User: The target is a DUF952 domain-containing protein from Bacillota: MILHCIKKIDWEDRKNKTSWGEEELAKDGFIHCSTIELFWRVTKFFEEVEDELVILCIDEDQLDSEVVYEDTENTGKLFPHVYGLINNDAVVDVLPYLRDEEGQYIKNKEFIEFEDE

The starting binder is a nanobody: QVQLVESGGALVQPGGSLRLSCAASGFTGEVLATSWYRQAPGKEREWVAAIIYSDGSTSYEDSVKGRFTISRDDARNTVYLQMNSLKPEDTAVYYCARVVIIGGRARRYWGQGTQVTVSS

Here is the predicted structure of the unmutated complex.
Amino acid sequence: MILHCIKKIDWEDRKNKTSWGEEELAKDGFIHCSTIELFWRVTKFFEEVEDELVILCIDEDQLDSEVVYEDTENTGKLFPHVYGLINNDAVVDVLPYLRDEEGQYIKNKEFIEFEDE
Amino acid sequence: QVQLVESGGALVQPGGSLRLSCAASGFTGEVLATSWYRQAPGKEREWVAAIIYSDGSTSYEDSVKGRFTISRDDARNTVYLQMNSLKPEDTAVYYCARVVIIGGRARRYWGQGTQVTVSS
């Protein structure tokens, strides 16, 4: 299970496509994903995003594209990077990105049994 | 052999305009996107703009929105960056990059860059 967080409006645009991610590939050369255990580390990038966000839950065994676990940001942790488009039949769930009234990330109940790394 | 060749970089006054070209040759496979990047002295390379081939959509980094326009000419296999209202902060080496699918994997290829200098 790997996670990808995007604006809900962007997901609404792409949810009916066969695949997507051209913009991410054009910008970064791969699509940034996380594991459930590492996701808390990337929530800082969304703190100032006012738009509603969703978390795409992706079964990497169903992806057509190569997934490479690597540390391109010198974090000391290996994050999954997708080197190609994401086929939507690999998206097995879409969860809300939860925030409290102060805008701070709240861990989804579906993820509670996974310890943060 | 794949090749991307940028051209059009020049010295220009603030408020001026330039048009950059990125000519592509030798590419096989499905072309997903072409982007422009820039790198100012002492700074990291930053993404500027992209054009997506599947639907023709474009996107821009916030500081260039409304001033820069990316476009393509498929007959010449060339992508352009029209830069208007240029500022000293736009001074950089501009690179184009192309993303293609080859053998089921996305691969990003880079040009050599073209120098843009905005100075009075």

Where do they meet?

Expert: The site includes a target helix spanning Glu22 to Asp28, and loop residues Gly29, Glu66, Tyr83 and Leu85. The binder's CDR1 and CDR2 loops and framework residues Tyr37 and Trp47 meet the helix, while CDR3 reaches from there to the target's loops. Numbering is sequential along each chain and follows no antibody scheme. All structures and outcomes here come from computer predictions of the interface, not from measurements.

User: What does p.Ala106His do to the starting design, our first reference?

Expert: Ala106 in CDR3 rests against target Leu25 and Tyr83, and its backbone hydrogen-bonds to that of Tyr83. The edit is predicted to be very harmful. Histidine adds contacts with target Gly84 and Gly29 but loses the bond to Tyr83, and binder Arg105 no longer packs against target Glu66. The bulky ring probably pushes CDR3 out of position.

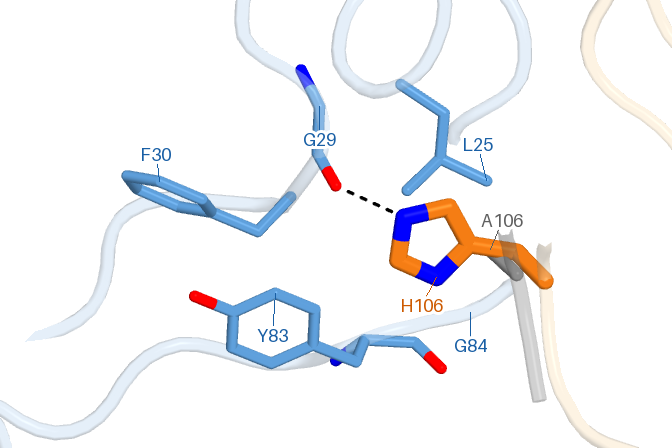
The p.Ala106His edit, with the old side chain in gray, the new one in orange, and target residues including Leu25, Gly29, Tyr83 and Gly84 in blue. The close-ups each come from a single predicted structure, whose polar contacts are dashed; the text counts only contacts that most of the models share.

User: What about p.Ser35Leu?

Expert: Ser35 in CDR1 makes a hydrogen bond to the backbone of target Ala26. With leucine, the modelled interface deteriorates sharply. The binder can no longer be placed reliably, so its new contacts are unknown. Leucine lacks the hydroxyl needed for that bond and may be too large to sit so near the helix.

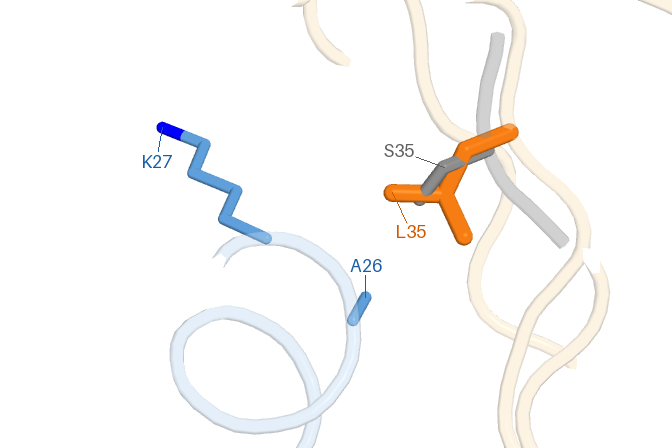
The p.Ser35Leu edit beside target Ala26 and Lys27.

User: How does p.Ala50Glu fare?

Expert: Ala50 in CDR2 only grazes target Ala26. Replacing it is predicted to be deleterious. The glutamate lies against target Glu23, and the bond from binder Ser35 to the helix disappears. Repulsion between the two neighbouring carboxylates is a likely cause.

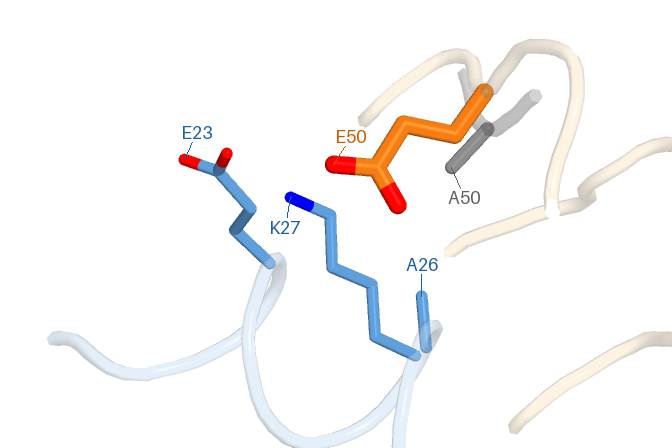
The p.Ala50Glu edit with target Glu23, Ala26 and Lys27.

User: And p.Arg108Gln?

Expert: Arg108 in CDR3 hydrogen-bonds to the backbone of target Lys27 and Asp28 and leans on Gly29. This edit is predicted to be neutral, so the reference stays. Glutamine keeps only the Gly29 contact, and binder Ser54 loses its hydrogen bond to target Glu22. Those bonds apparently contribute little.

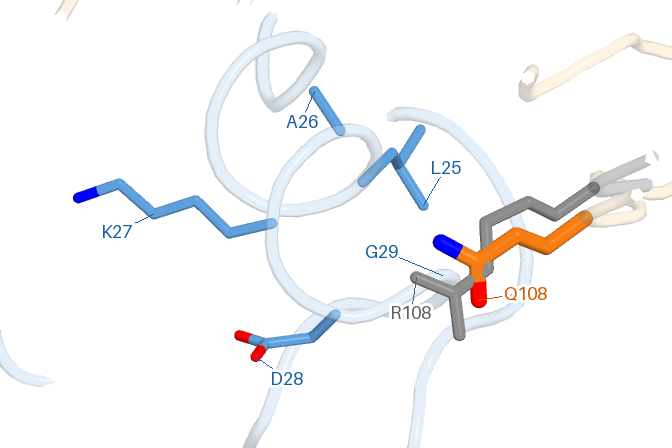
The p.Arg108Gln edit alongside target Leu25 through Gly29.

User: What happens with p.Leu32Asp?

Expert: Leu32 in CDR1 makes a hydrophobic contact with target Leu85. The modelled interface deteriorates in this trial. Aspartate sits against target Glu22 and Leu25 instead, while binder Ser54 loses its hydrogen bond and Arg105 its packing against target Glu66. A negative charge probably fits poorly between an acid and a nonpolar side chain.

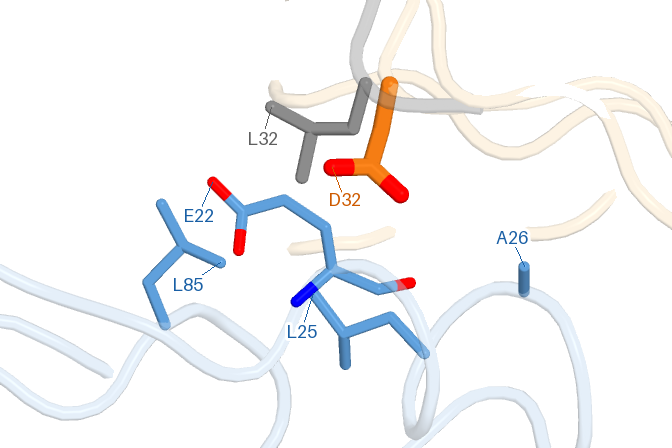
The p.Leu32Asp edit among target Glu22, Leu25, Ala26 and Leu85.

User: What is the effect of p.Gly104Asn?

Expert: Gly104 in CDR3 brushes target Ser65 and Tyr83. The edit is predicted to be beneficial, and this variant becomes the reference. Asn104 forms a main-chain hydrogen bond with the backbone of target Glu66. Since the side chain takes no part in that bond, asparagine may help by restricting a loop that glycine leaves flexible.

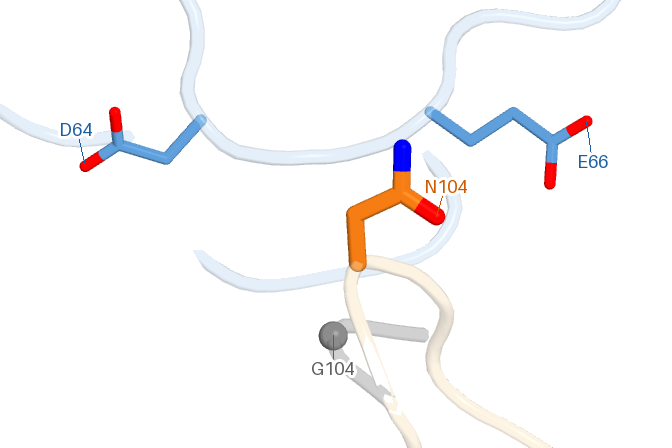
The p.Gly104Asn edit near target Asp64 and Glu66.

User: On that reference, what does p.Ser54Pro do?

Expert: Here Ser54 in CDR2 has only a glancing contact with target Glu22. Proline is predicted to be harmless, but brings no gain and is not kept. It touches Glu22 just as lightly, which suggests a peripheral position where the hydroxyl is dispensable.

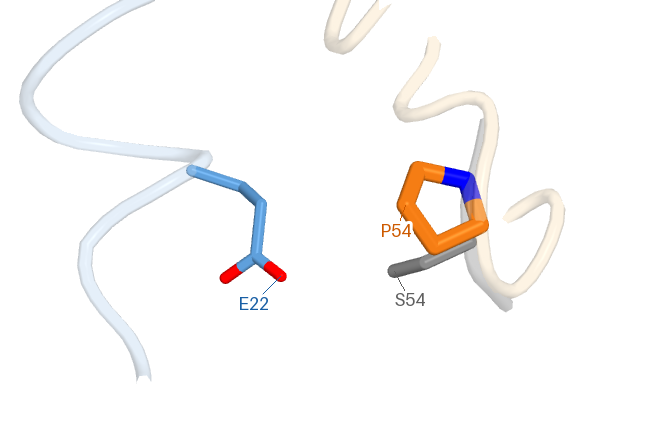
The p.Ser54Pro edit next to target Glu22.

User: How about p.Ile52Tyr?

Expert: Ile52 in CDR2 lies against target Glu22. The modelled interface holds about level, and isoleucine stays. Tyrosine reaches both Glu22 and Glu23, but binder Ala33 and Ser35 lose their contacts with target Ala26. The gain on one part of the helix may offset the loss on another.

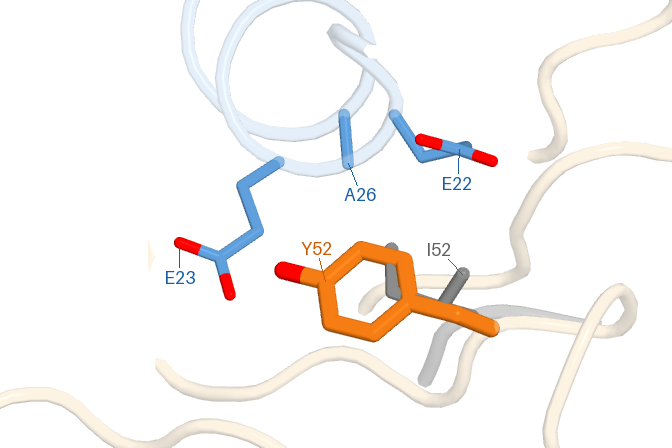
The p.Ile52Tyr edit with target Glu22, Glu23 and Ala26.

User: What comes of p.Arg107Tyr?

Expert: Arg107 in CDR3 has no consistent contact with the target. With tyrosine the modelled interface improves, so Tyr107 joins Asn104 in the reference. The new residue has no lasting target partner either, so the contacts do not explain the result. An effect on the loop's shape is one possibility.

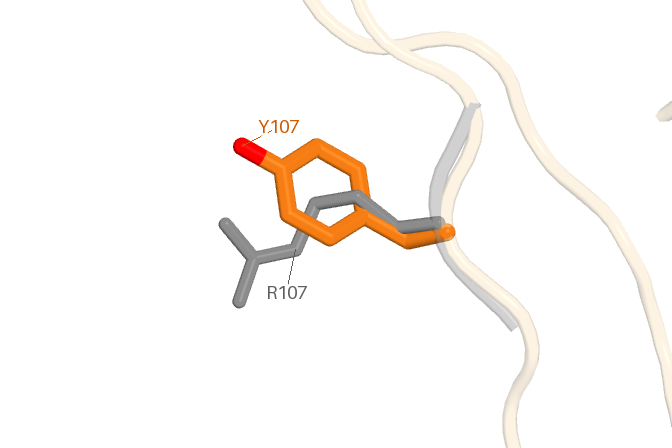
The p.Arg107Tyr edit, with no target residue near enough to be drawn.

User: And p.Ile52Arg?

Expert: In the current reference, binder Ile52 touches both target Glu22 and Glu23. Arginine is predicted to be strongly deleterious. It touches the same glutamates but forms no salt bridge. Elsewhere, binder Leu32 shifts from target Leu85 to Leu25, and binder Asn104 trades its bond to target Glu66 for contact with Asp64. Tyrosine is tolerated here, so size alone is an unlikely cause. The long, charged chain may shift how the whole binder sits.

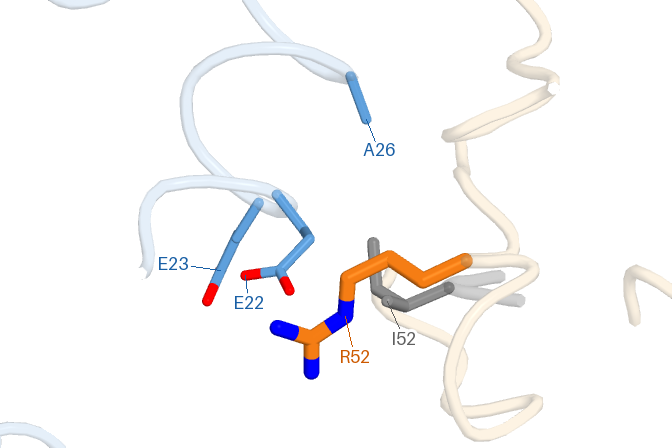
The p.Ile52Arg edit facing target Glu22, Glu23 and Ala26.

User: What does p.Ala106Val do?

Expert: Binder Ala106 contacts target Leu25 and pairs with the backbone of Tyr83. The edit is predicted to be harmful. Valine touches target Leu25, Tyr83 and Gly84, yet the backbone bonds to both Tyr83 and Glu66 are gone. Its branched side chain probably keeps CDR3 from approaching closely enough to make them.

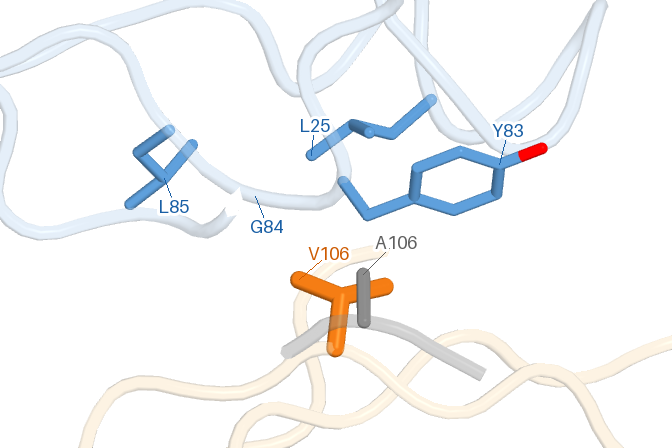
The p.Ala106Val edit among target Leu25, Tyr83, Gly84 and Leu85.

User: And p.Ala106Asp at the same position?

Expert: The alanine again starts with its Leu25 contact and Tyr83 backbone bond. With aspartate, the modelled interface deteriorates. The Tyr83 bond survives, and Asp106 packs against target Tyr83 and Gly84 and hydrogen-bonds to the Gly84 backbone, but it leaves Leu25. Burying a charge may cost more than the extra bond returns. Together, the histidine, valine and aspartate trials suggest a space suited to a very small, nonpolar side chain.

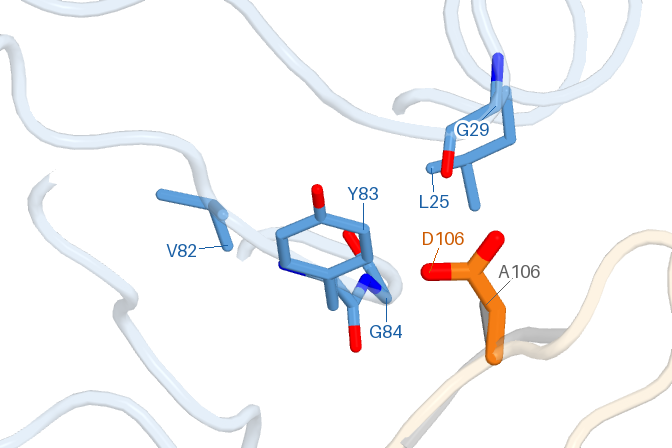
The p.Ala106Asp edit with target Leu25, Gly29, Val82, Tyr83 and Gly84.

User: How does the combination p.Ser54Glu/p.Gly56Asp/p.Asn104Gly fare?

Expert: In CDR2, Ser54 skims target Glu22 and Gly56 has no stable contact, while Asn104 in CDR3 bonds to the backbone of target Glu66. The set is predicted to be deleterious. Glu54 puts a negative charge near Glu22, Asp56 finds no partner, and Gly104 loses the bond, only brushing target Asp64, Ser65 and Tyr83. Undoing the earlier gain at position 104 probably contributes, and repulsion may too, but this trial cannot separate them.

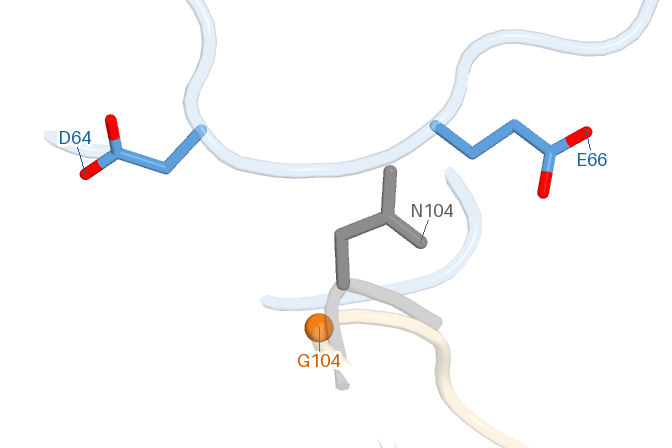
The p.Asn104Gly edit near target Asp64 and Glu66.

User: What about p.Leu32Val/p.Val100Asp/p.Arg108Met?

Expert: Binder Leu32 touches target Leu85, and Val100 in CDR3 has no regular partner. Binder Arg108 bonds to the backbone of target Lys27 and Asp28 and rests on Gly29. Together the edits are predicted to be helpful, and all three enter the reference. Val32 now meets target Glu22, Asp100 makes no persistent contact, and Met108 keeps only Gly29. No single edit can take the credit, though the result agrees with the glutamine trial in suggesting that the hydrogen bonds from position 108 are expendable.

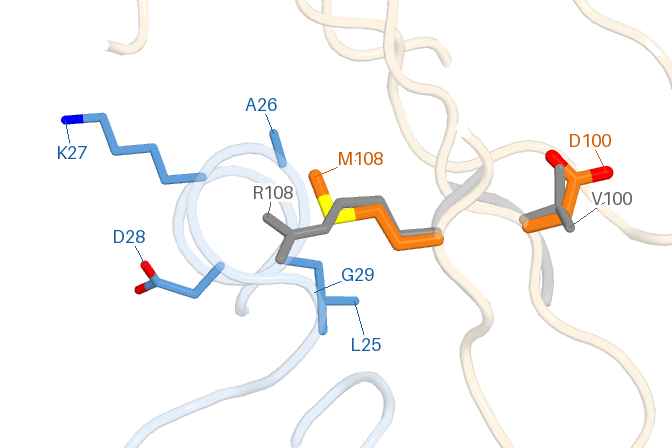
The p.Arg108Met and p.Val100Asp edits, with target Leu25 through Gly29.

User: What happens with p.Arg105Tyr?

Expert: Arg105 in CDR3 lies against target Glu66 and Tyr83 and forms a salt bridge with Glu66. The swap is predicted to be neutral, and arginine stays. Tyrosine keeps both packing contacts without the salt bridge, so covering this patch may matter more than pairing charges.

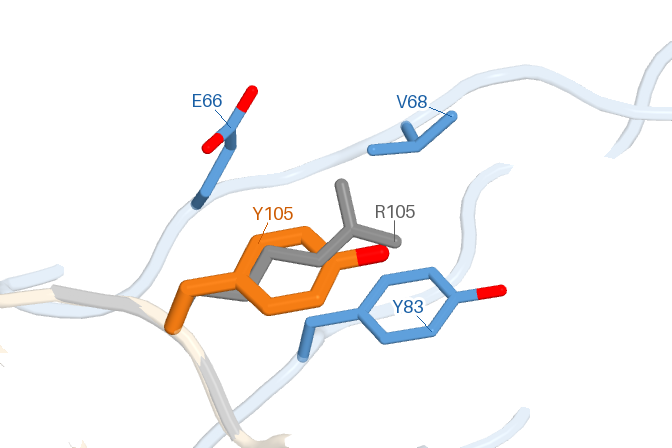
The p.Arg105Tyr edit beside target Glu66, Val68 and Tyr83.

User: And p.Val31Pro/p.Ser57Gly/p.Ile102Asp?

Expert: These residues lie in CDR1, CDR2 and CDR3 respectively, and none engages the target consistently. The modelled interface is essentially unchanged, and the edits are not carried forward. The replacements make no stable contacts either, which probably explains why they are tolerated, although opposing effects could cancel.

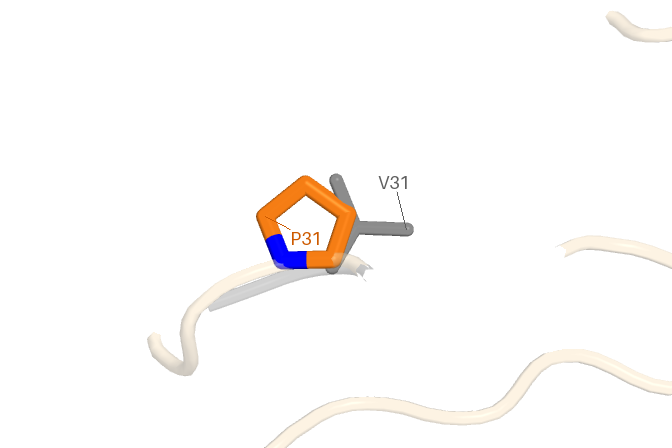
The p.Val31Pro edit, with no target residue close enough to show.

User: Which design comes out best overall?

Expert: The best carries p.Leu32Val/p.Val100Asp/p.Gly104Asn/p.Arg107Tyr/p.Arg108Met. Its interface is predicted with confidence and ranks far above that of the starting design.

Its sequence is: QVQLVESGGALVQPGGSLRLSCAASGFTGEVVATSWYRQAPGKEREWVAAIIYSDGSTSYEDSVKGRFTISRDDARNTVYLQMNSLKPEDTAVYYCARVDIIGNRAYMYWGQGTQVTVSS

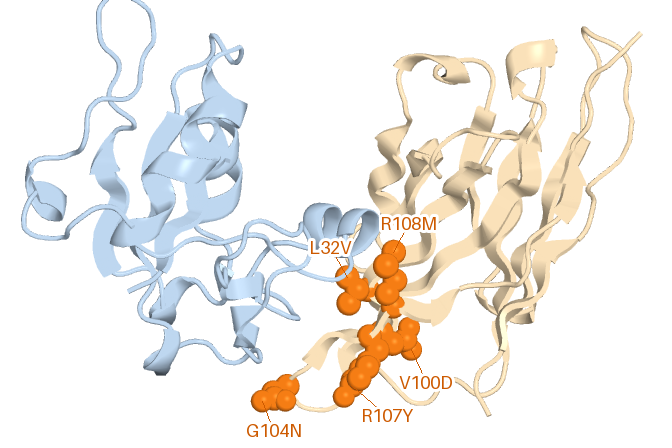
The whole final complex, with the target in pale blue, the binder in pale orange and side chains that differ from the start as orange spheres.

User: What does this target want from a binder?

Expert: Along the helix, the predictions favor nonpolar packing and hydrogen bonds to the target's backbone. Binder Val32 and Ile52 cover target Glu22, with Ile52 also reaching Glu23. Binder Val99, Ala33 and Trp47 meet target Leu25, Ala26 and Lys27 respectively. The hydroxyls of binder Ser35 and Tyr37 bond to the helix backbone, and the small serine is strongly preferred over leucine.

In CDR3, they favor backbone pairing of Asn104 with target Glu66 and of a small Ala106 with target Tyr83, while binder Ile101 covers target Leu85. Position 105 accepts arginine or tyrosine, and position 108 can reach target Gly29 without needing a charge. Tyr107 is favored despite having no steady contact, while Val32, Asp100 and Met108 are supported only as a group.

The predictions disfavor anything tried that is larger than alanine at binder position 106, glycine at 104, and acidic residues at 32 or 50, near the helix's glutamates. Nor is an opposite charge automatically welcome there: position 52 accepts uncharged isoleucine or tyrosine, but arginine is strongly disfavored.